The target is a DUF4404 family protein from Alcaligenaceae, and the binder is a nanobody, a single antibody domain that binds mainly through three loops, CDR1 to CDR3. Residues are numbered sequentially along each chain shown, not by an antibody scheme.

Target sequence: MTIVKSDGGIVDACAEQAALLSKRAHKEALSGAALDAEVAALLDGFRQQIGRSGSDVEPEDVTRKLATRLRLYADTLYDEMPEAKEVLLRLAEGVERQEA

Starting binder sequence: DVQLVESGGGLVQPGGSLRLSCAASGRTLSSLYMGWFRQAPGKEREFVVAILKNGKSIDAVSLEGRFTISRDNAKNTVYLQINSLRPEDTAVYYCASTDSSDPYGVLHPEGLDYWGQGTLVTVSS

In silico complex, binder last:
């Protein structure tokens, strides 16, 4: 993973991690407590990446852009894969709640 | 097999625009995920924008919407429109594709099966 230096780059990196978990959850049939743990760990990782980002990055703006991008991925990349789509939507909601 | 040929690269001034083309042969574009990647000197190949089989597209957020993909099925060609060019956009631009059923692959070089030879875009002051 490349070190991310801008809010667009941070959003892309986090969205990539979210897409990977969603693909894995679908492919490996992750559910229940195991999926909950993975989602929680990923959300914690997002918060850390956003908090470490740089002097010109507003965490609130990055958070909104990330949630928007995750919903876009759900509607484009995984529109026809309901399990992966739901994980992305769950991550988007979690990102929104962490900001508030 | 699928052959991809990029064209349209060249020298442009900052703030300018450029349209790249990728002509495909061997398969129809509607059966492929198609994408554009770029590689700046000393950097790894990075995702720019892709068009999915259903015509929806997705781009890298870091590029701020300046890169748009389109498809002309009659000419079996995809295009990359690059606007508001900046010096950091200087790179070799590659067209790539896959017939995989996994759409995640269009975001990463390792997920693409077919590559063009690339076309150089140089943005200089």
């Amino acid at each position: 993973m490349t070190i991310v230096k801008s809010d667009g780059g941070i959003v892309d990196a986090c969205a990539e991690q979210a897409a990977l978990l969603s693909k894995r959850a679908h492919k490996e049939a992750l559910s229940g407590a195991a999926l909950d743990a993975e989602v929680a760990a990923l959300l914690d990782g997002f918060r850390q990446q956003i908090g470490r980002s740089g002097s010109d990055v507003e965490p609130e703006d990055v958070t909104r852009k990330l949630a928007t991008r995750l919903r876009l991925y759900a509607d484009t990349l995984y529109d026809e894969m309901p399990e992966a789509k739901e994980v992305l939507l769950r991550l988007a909601e979690g990102v929104e709640r962490q900001e508030a | 097999d699928v052959q991809l040929v990029e064209s349209g690269g060249g020298l442009v001034q900052p703030g300018g625009s450029l349209r790249l083309s990728c002509a495909a042969s061997g398969r129809t574009l509607s059966s492929l995920y198609m994408g554009w990647f770029r590689q700046a000197p000393g950097k790894e190949r990075e995702f720019v924008v892709a068009i999915l089989k259903n015509g929806k597209s997705i781009d890298a957020v870091s590029l701020e919407g300046r890169f748009t993909i389109s498809r002309d099925n009659a000419k079996n060609t995809v295009y990359l429109q690059i606007n508001s060019l900046r010096p950091e956009d200087t790179a070799v631009y590659y067209c790539a594709s896959t017939d995989s059923s996994d759409p995640y692959g269009v975001l990463h070089p390792e997920g693409l099966d077919y590559w063009g030879q690339g076309t150089l875009v140089t943005v200089s002051s």

Every structure here, and every gain, loss or lack of change in binding, is a computed estimate; nothing was measured.

The site on the target combined a nonpolar patch with charged surroundings. Leu72, Tyr73 and Leu77 lay on a helix, with Thr76 beside them and the acidic Asp79 just beyond. Lys23, Ala19 and Glu16 came from another helix. In the starting design, the binder's CDR2 placed Leu52 and Ile58 against the nonpolar patch, while Lys56 formed a salt bridge with target Asp79. Asp59 paired with target Arg69. From CDR3, Leu107 and Pro103 also reached the patch, Asp102 formed a salt bridge with target Lys23, and Tyr104 lay against Ala19 and Leu20. This starting design was the first reference.

### Design 1: Tyr104 to Ser

Tyr104 sits in CDR3. The Tyr104 to Ser variant showed essentially unchanged predicted binding to the target, so the reference stayed as it was. The tyrosine had rested against target Ala19 and Leu20. The much smaller serine gave up both and instead hydrogen-bonded to target Tyr78. That new polar contact may have made up for the lost aromatic surface.

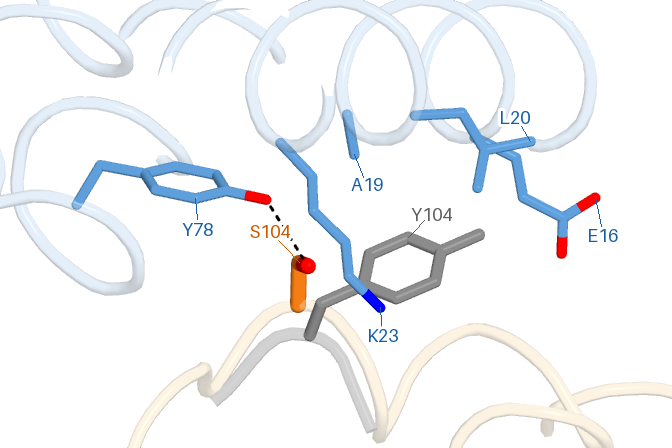
Close-up of Tyr104 to Ser, with the old side chain in gray, the new one in orange and target residues Glu16, Ala19, Leu20, Lys23 and Tyr78 in blue. Dashes in these pictures mark polar contacts in a single prediction; the text follows the consensus of the predictions, so the two can differ.

### Design 2: Leu107 to Met

Leu107, also in CDR3, faced the nonpolar patch. Owing to Leu107 to Met, the modelled complex stayed about as strong as before, and the reference was kept. Both side chains lay against target Tyr73 and Leu77. Leucine and methionine are both nonpolar and similar in size, which probably explains why the swap was tolerated. Nearby, binder Tyr104 gained contact with target Glu16 while His108 lost its own contact there.

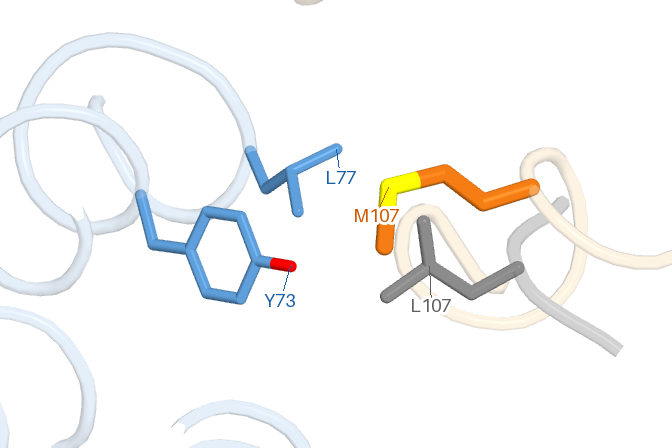
Close-up of Leu107 to Met, with target residues Tyr73 and Leu77.

### Design 3: Ser57 to Val with Tyr104 to Phe

This design carried two mutations, one in CDR2 and one in CDR3. Predicted binding change for Ser57 to Val with Tyr104 to Phe: none to speak of. The reference did not move. Ser57 had only grazed target Thr76, and Val57 only grazed Leu72. Phe104 kept the contacts with Ala19 and Leu20 and added one with Lys23. Phenylalanine retains the aromatic ring and loses only the hydroxyl, so a small effect there is plausible, but the pair was tested together and the two could have offset each other.

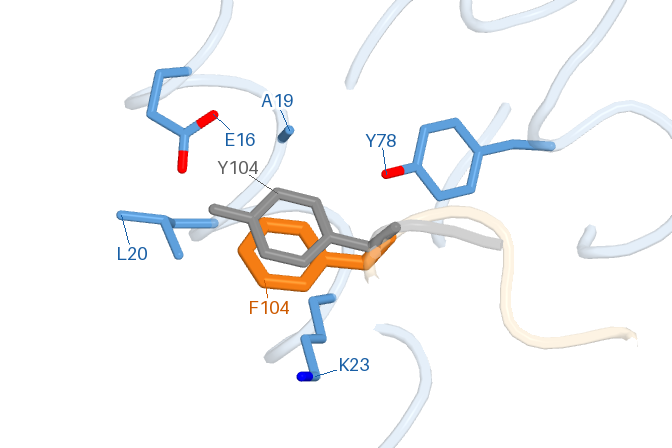
Close-up of Tyr104 to Phe, with target residues Glu16, Ala19, Leu20, Lys23 and Tyr78.

### Design 4: Val106 to Gly

Val106 lies near the tip of CDR3. If you made Val106 to Gly in this binder, predicted binding went down, and the reference was retained. Valine had made only a light contact with target Leu77. Glycine has no side chain to offer in its place, and the model could not position it reliably. The likely cost was the loss of a nonpolar group beside a nonpolar target residue, though the uncertain placement limits how far that can be pressed.

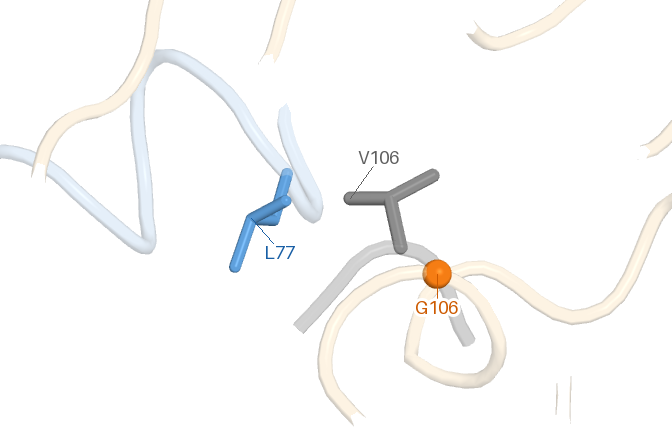
Close-up of Val106 to Gly, with the variant laid onto the earlier design's pose and target residue Leu77 shown.

### Design 5: Thr28 to Ile

Thr28 belongs to CDR1. The Thr28 to Ile variant showed about the same predicted binding to the target, and the reference remained in place. Neither threonine nor isoleucine held a lasting contact with the target, which fits the lack of effect. Pro103, far along the chain in CDR3, picked up contacts with target Tyr78 and Met81, but these brought no predicted benefit.

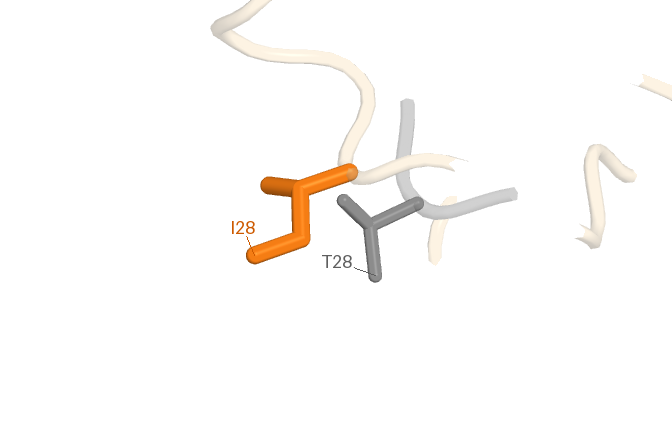
Close-up of Thr28 to Ile, with no target residue close enough to be drawn.

### Design 6: Ser101 to Asp

Ser101 sits in CDR3, next to Asp102. Owing to Ser101 to Asp, the complex was predicted to strengthen, and this design became the reference. Serine had no steady contact with the target, and aspartate only brushed Met81. The binder shifted on the surface: Asn54 reached Glu80, Asp102 gained a hydrogen bond to Tyr78, and Pro103 touched Tyr78. Against that, Asp59 lost its pairing with Arg69 and Lys56 its contact with Thr76. The added negative charge may have suited the lysines on this side of the target, but no direct contact shows it.

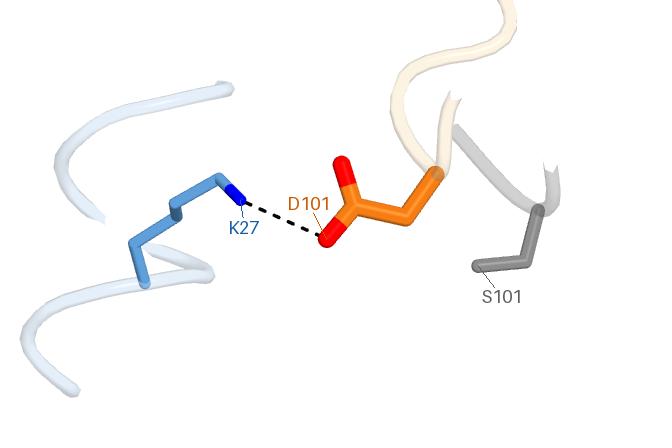
Close-up of Ser101 to Asp, with target residue Lys27.

### Design 7: Leu52 to Val

Leu52 is a CDR2 residue. Predicted binding change for Leu52 to Val: an increase. The new reference therefore carried Val52 along with Asp101. Leucine had covered both Thr76 and Leu77 on the target, whereas the shorter valine kept only Leu77. Valine is still nonpolar, so it remained a suitable partner for Leu77. Lys56 also gained contact along Asp79, but the contacts do not settle why the smaller side chain came out ahead.

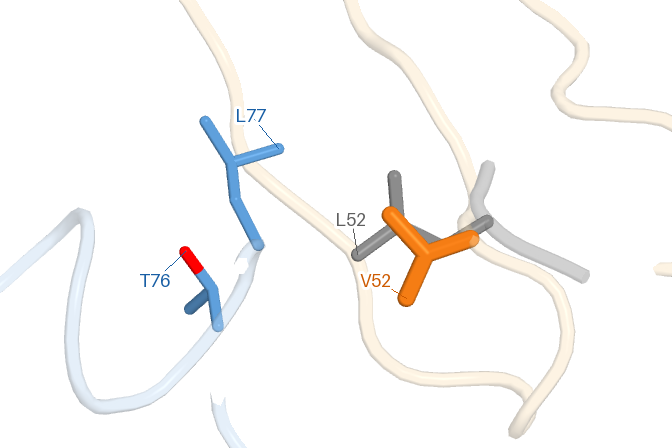
Close-up of Leu52 to Val, with target residues Thr76 and Leu77.

### Design 8: Val106 to Asp

This mutation returned to Val106 in CDR3, now on the improved reference. If you made Val106 to Asp in this binder, binding was expected to go down, and the reference was kept. The valine's light contact with target Leu77 disappeared, and aspartate found no steady partner. Val52 also lost Leu77, Asn54 lost Glu80, and Lys56 lost its contact with Asp79. New contacts from Asp59 and Val61 to Arg69 did not compensate. A charged side chain was probably a poor neighbor for nonpolar Leu77.

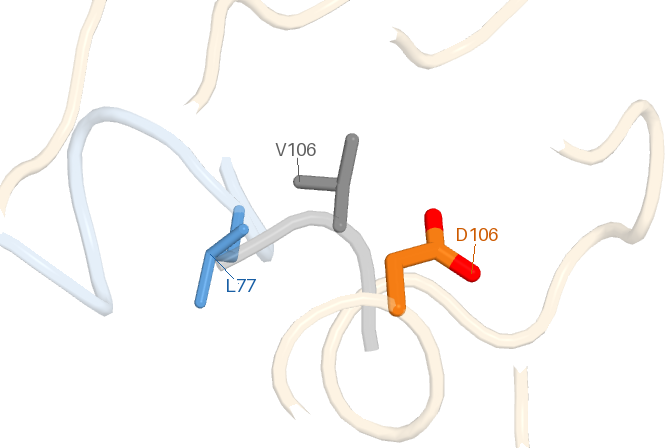
Close-up of Val106 to Asp, with target residue Leu77.

### Design 9: Asp101 to Leu

Here the aspartate introduced earlier in CDR3 was replaced by a nonpolar residue. The Asp101 to Leu variant showed reduced predicted binding to the target, and the reference stood. Both side chains made the same light contact with target Met81, so that contact cannot account for the drop. Elsewhere, Val52 lost Leu77 and Asp102 lost its hydrogen bond to Tyr78. Losing the negative charge is a likely part of the reason, in keeping with the predicted gain when serine became aspartate.

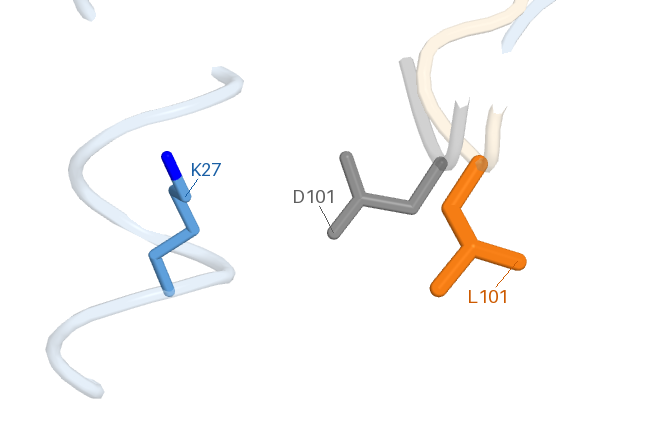
Close-up of Asp101 to Leu, with target residue Lys27.

### Design 10: Ile58 to Val

Ile58 sits in CDR2, against the center of the nonpolar patch. Owing to Ile58 to Val, the modelled complex weakened greatly, and the reference was unchanged. Isoleucine had touched Leu72, Tyr73 and Leu77. Valine, shorter by one carbon, kept the first two and lost Leu77. The binder also shifted, costing Asn54 its contact with Glu80 and Asp102 its hydrogen bond to Tyr78 and its close contact with Lys23. The smaller side chain probably filled the patch less well.

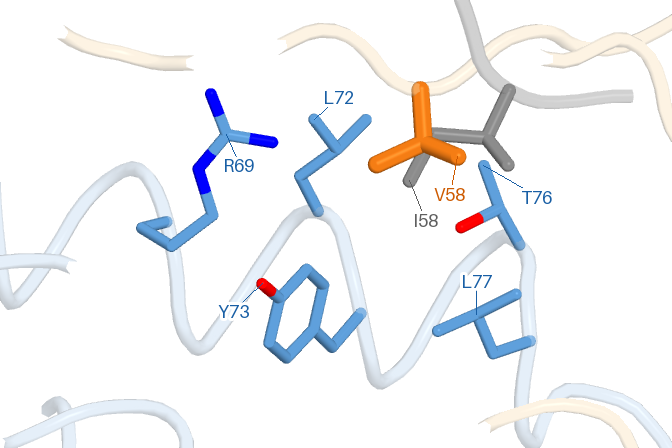
Close-up of Ile58 to Val, with target residues Arg69, Leu72, Tyr73, Thr76 and Leu77.

### Design 11: Tyr33 to Phe

Tyr33 is in CDR1, at the edge of the interface. Predicted binding change for Tyr33 to Phe: a decrease. The reference did not change. The tyrosine had just reached Met81, while the phenylalanine just reached Leu77. With the accompanying shift, Lys56 lost its hydrogen bond to the backbone of Asp75 and Val52 moved from Leu77 to Thr76. Asn54 left Glu80 but gained a hydrogen bond to the backbone of Asp75. The mutation removed only a hydroxyl, so that polar group may have mattered, but no direct contact with the target proves it.

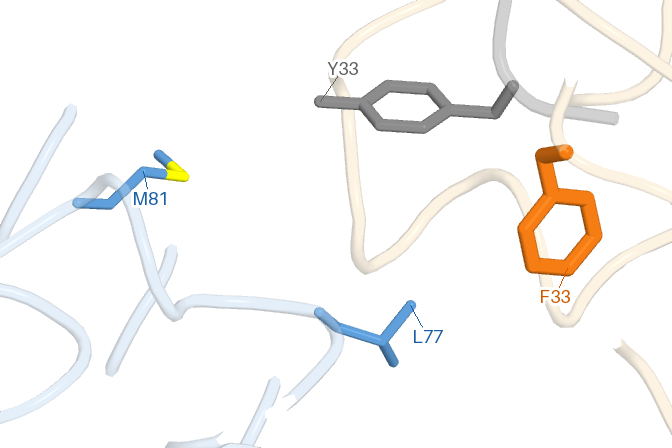
Close-up of Tyr33 to Phe, with target residues Leu77 and Met81.

### Design 12: Pro103 to Asn

Pro103 in CDR3 now lay against target Leu77, Tyr78 and Met81. If you made Pro103 to Asn in this binder, binding was predicted to go down sharply, and the reference was retained. Asparagine kept Leu77 and added a hydrogen bond to its backbone, but lost Tyr78 and Met81. The binder shifted, and Asp102 lost its hydrogen bond to Tyr78. A polar side chain was probably a poor replacement for proline's nonpolar surface, even with the new hydrogen bond.

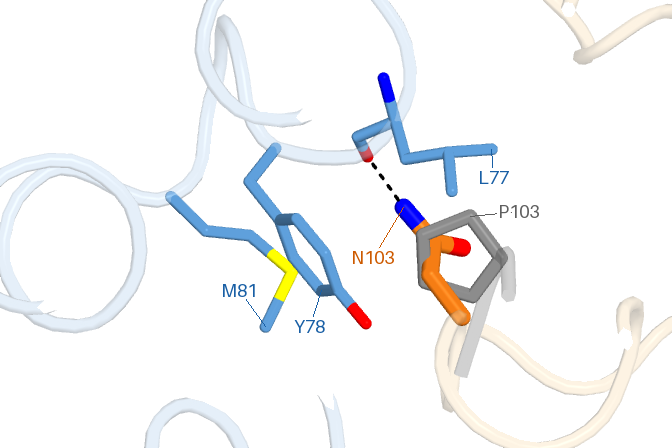
Close-up of Pro103 to Asn, with target residues Leu77, Tyr78 and Met81.

### Design 13: Leu107 to Glu

This mutation put a negative charge at Leu107, the CDR3 residue facing Tyr73 and Leu77. The Leu107 to Glu variant showed greatly reduced predicted binding to the target, so the reference held. Glutamate formed a salt bridge with target Arg69 and a hydrogen bond to Tyr73, but gave up Leu77, and the binder shifted. The new polar contacts apparently did not repay the loss of a nonpolar side chain on this patch.

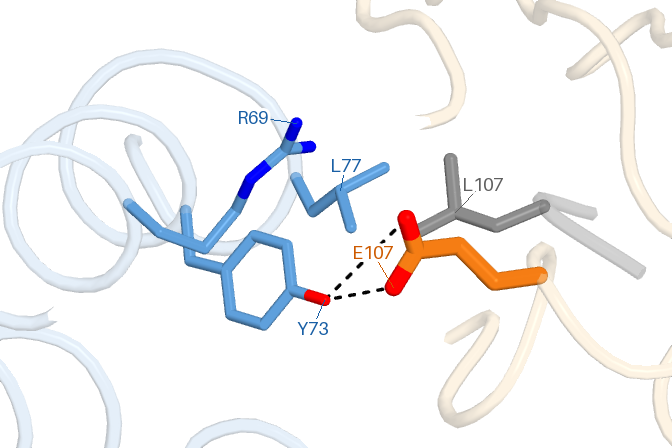
Close-up of Leu107 to Glu, with target residues Arg69, Tyr73 and Leu77.

### Design 14: Pro103 to Ser

Pro103 in CDR3 was mutated again, this time to a small polar residue. Owing to Pro103 to Ser, the complex was predicted to weaken, and the reference stayed. Serine remained near Leu77, Tyr78 and Met81 but made only light contact with each. The binder shifted; Asp59 regained its pairing with Arg69, while Val52 lost Leu77 and Lys56 lost its hydrogen bond to the backbone of Asp75. As with asparagine, the loss of nonpolar surface is the likeliest cause.

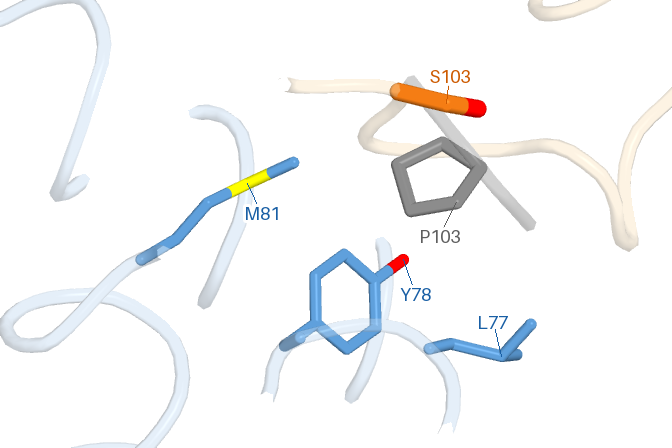
Close-up of Pro103 to Ser, with target residues Leu77, Tyr78 and Met81.

### Design 15: Asn54 to Ser with Thr98 to Leu

One mutation fell in CDR2 and the other at the start of CDR3. Predicted binding change for Asn54 to Ser with Thr98 to Leu: an increase. Both entered the reference. Asn54 had hydrogen-bonded to target Glu80. Ser54 hydrogen-bonded to Asp79 instead and still lay against Glu80, so a small polar residue suited this acidic corner. Neither Thr98 nor Leu98 held a steady contact with the target. The two were not tested separately, so the gain cannot be assigned to either.

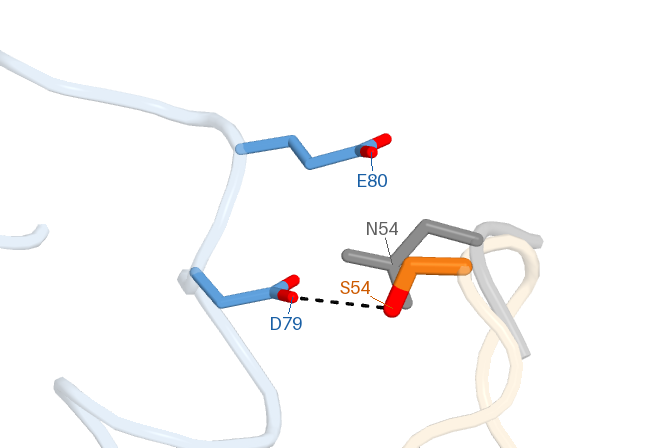
Close-up of Asn54 to Ser, with target residues Asp79 and Glu80.

### Design 16: Gly105 to Leu

Gly105 lies in CDR3, between Tyr104 and Val106. If you made Gly105 to Leu in this binder, predicted binding went up, and Leu105 joined the reference. Neither glycine nor leucine made steady contact with the target, and Asp102 even lost its hydrogen bond to Tyr78. The contacts therefore do not explain the gain. A leucine restricts the backbone more than a glycine does, so a steadier loop is possible, though unproven.

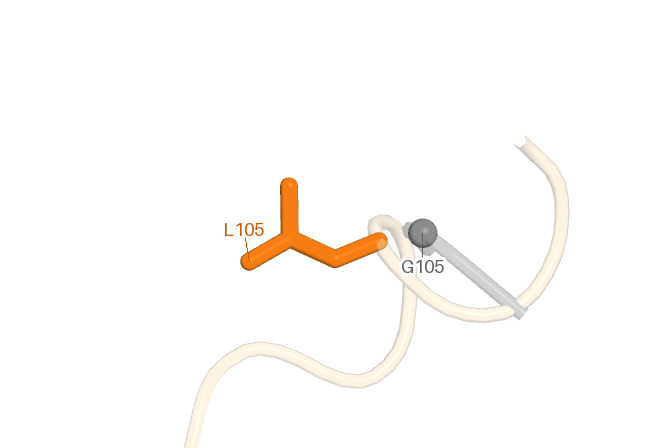
Close-up of Gly105 to Leu, with no target residue close enough to be drawn.

### Design 17: Ser54 to Lys with Val106 to Asp

This design changed the recently introduced Ser54 in CDR2 together with Val106 in CDR3. The Ser54 to Lys and Val106 to Asp variant showed far weaker predicted binding to the target, and the reference was kept. Ser54 had contacted Asp79 and Glu80; Lys54 held no steady contact, despite the acidic residues there. Asp106 formed a salt bridge with target Lys27, but the binder settled in a different pose. Val106 to Asp had also looked unfavorable alone, so the share due to Lys54 remains unknown.

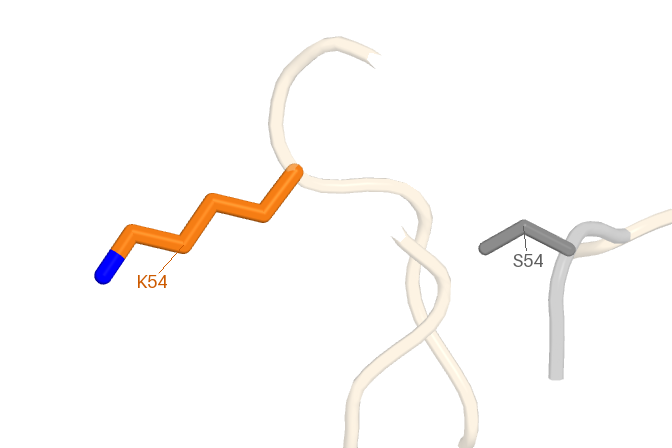
Close-up of Ser54 to Lys, with the old binder laid onto the new pose and no target residue close enough to be drawn.

### Design 18: Tyr104 to Leu

In the current reference, Tyr104 of CDR3 touched target Glu16, Ala19 and Tyr73. Owing to Tyr104 to Leu, the modelled complex weakened, and the reference did not change. Leucine kept Tyr73 but lost Glu16 and Ala19. Its smaller side chain, without an aromatic ring, probably covered less of the target. Serine had been tolerated here in the starting design, but there the tyrosine made different contacts, and serine found a hydrogen bond of its own.

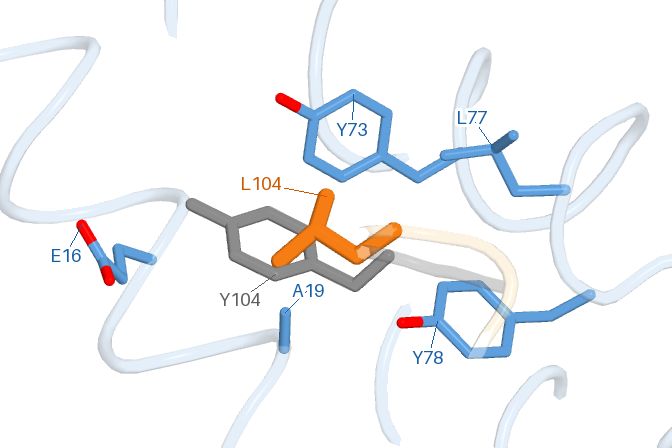
Close-up of Tyr104 to Leu, with target residues Glu16, Ala19, Tyr73, Leu77 and Tyr78.

### Design 19: Asp101 to Ile with Pro103 to Lys

Both mutations were in CDR3, on either side of Asp102. Predicted binding change for Asp101 to Ile with Pro103 to Lys: a large decrease. The reference stayed as it was. Asp101 had lightly touched Met81, and Pro103 had covered Leu77, Tyr78 and Met81. Neither replacement could be placed reliably. Swapping a negative charge for a nonpolar group, and a nonpolar group for a positive charge, probably hurt, but the pair does not show which change cost more.

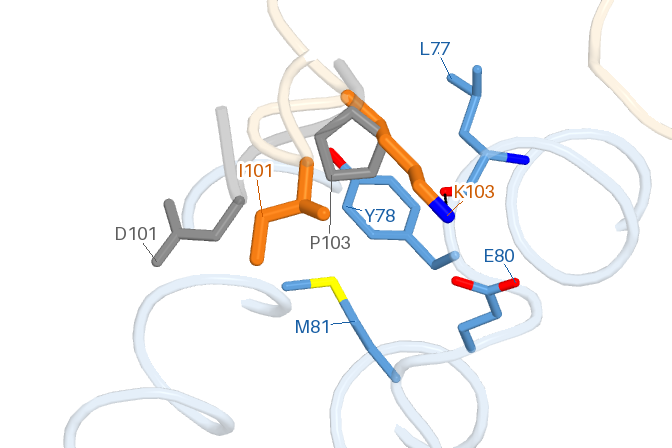
Close-up of Asp101 to Ile and Pro103 to Lys, with target residues Leu77, Tyr78, Glu80 and Met81.

### The final design

The best design was the reference left standing after Gly105 to Leu. It carried Val52, Ser54, Leu98, Asp101 and Leu105, and was predicted to bind far better than the starting design. Its modelled interface was only moderately certain.

Final binder sequence: DVQLVESGGGLVQPGGSLRLSCAASGRTLSSLYMGWFRQAPGKEREFVVAIVKSGKSIDAVSLEGRFTISRDNAKNTVYLQINSLRPEDTAVYYCASLDSDDPYLVLHPEGLDYWGQGTLVTVSS

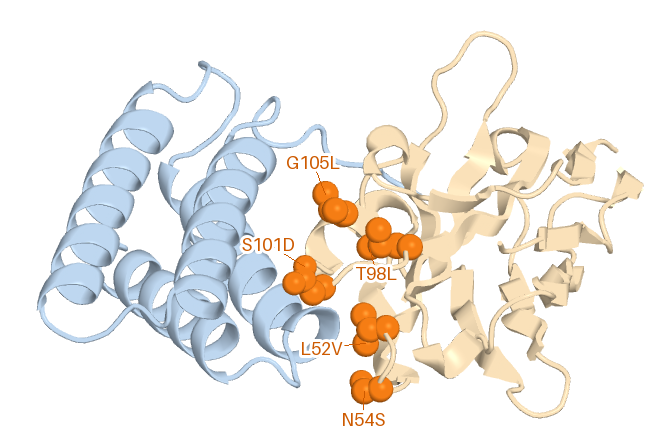
The whole final complex, with the target in pale blue, the binder in pale orange and the side chains that differ from the start as orange spheres.

### What this target wants from a binder

The predictions favored a nonpolar core over target Leu72, Tyr73 and Leu77. Ile58 appeared to need its full size, since even valine was costly. Position 107 accepted leucine or methionine but not glutamate. Position 52 favored valine over leucine. Position 103 favored proline; asparagine and serine both lost ground, and lysine did so alongside another mutation. Val106 was worth keeping despite its light contact, as glycine and aspartate were both unfavorable.

Around that core, charge and polarity mattered. Aspartate at 101 was favored over serine and leucine. Lys56 paired with target Asp79, and Asp102 with target Lys23; neither was mutated, so their importance is inferred from contacts alone. Serine at 54 sat well beside Asp79 and Glu80, but its gain came together with Leu98, and the loss with Lys54 came together with Asp106.

Tyr33 was preferred over phenylalanine. Tyr104 was preferred over leucine in the later reference, although serine, and phenylalanine in a pair, had been neutral in the starting design. Leu105 helped without touching the target. Above all, the predictions advise against putting charged or polar groups on the nonpolar patch: new hydrogen bonds or salt bridges there did not make up for the lost nonpolar contact.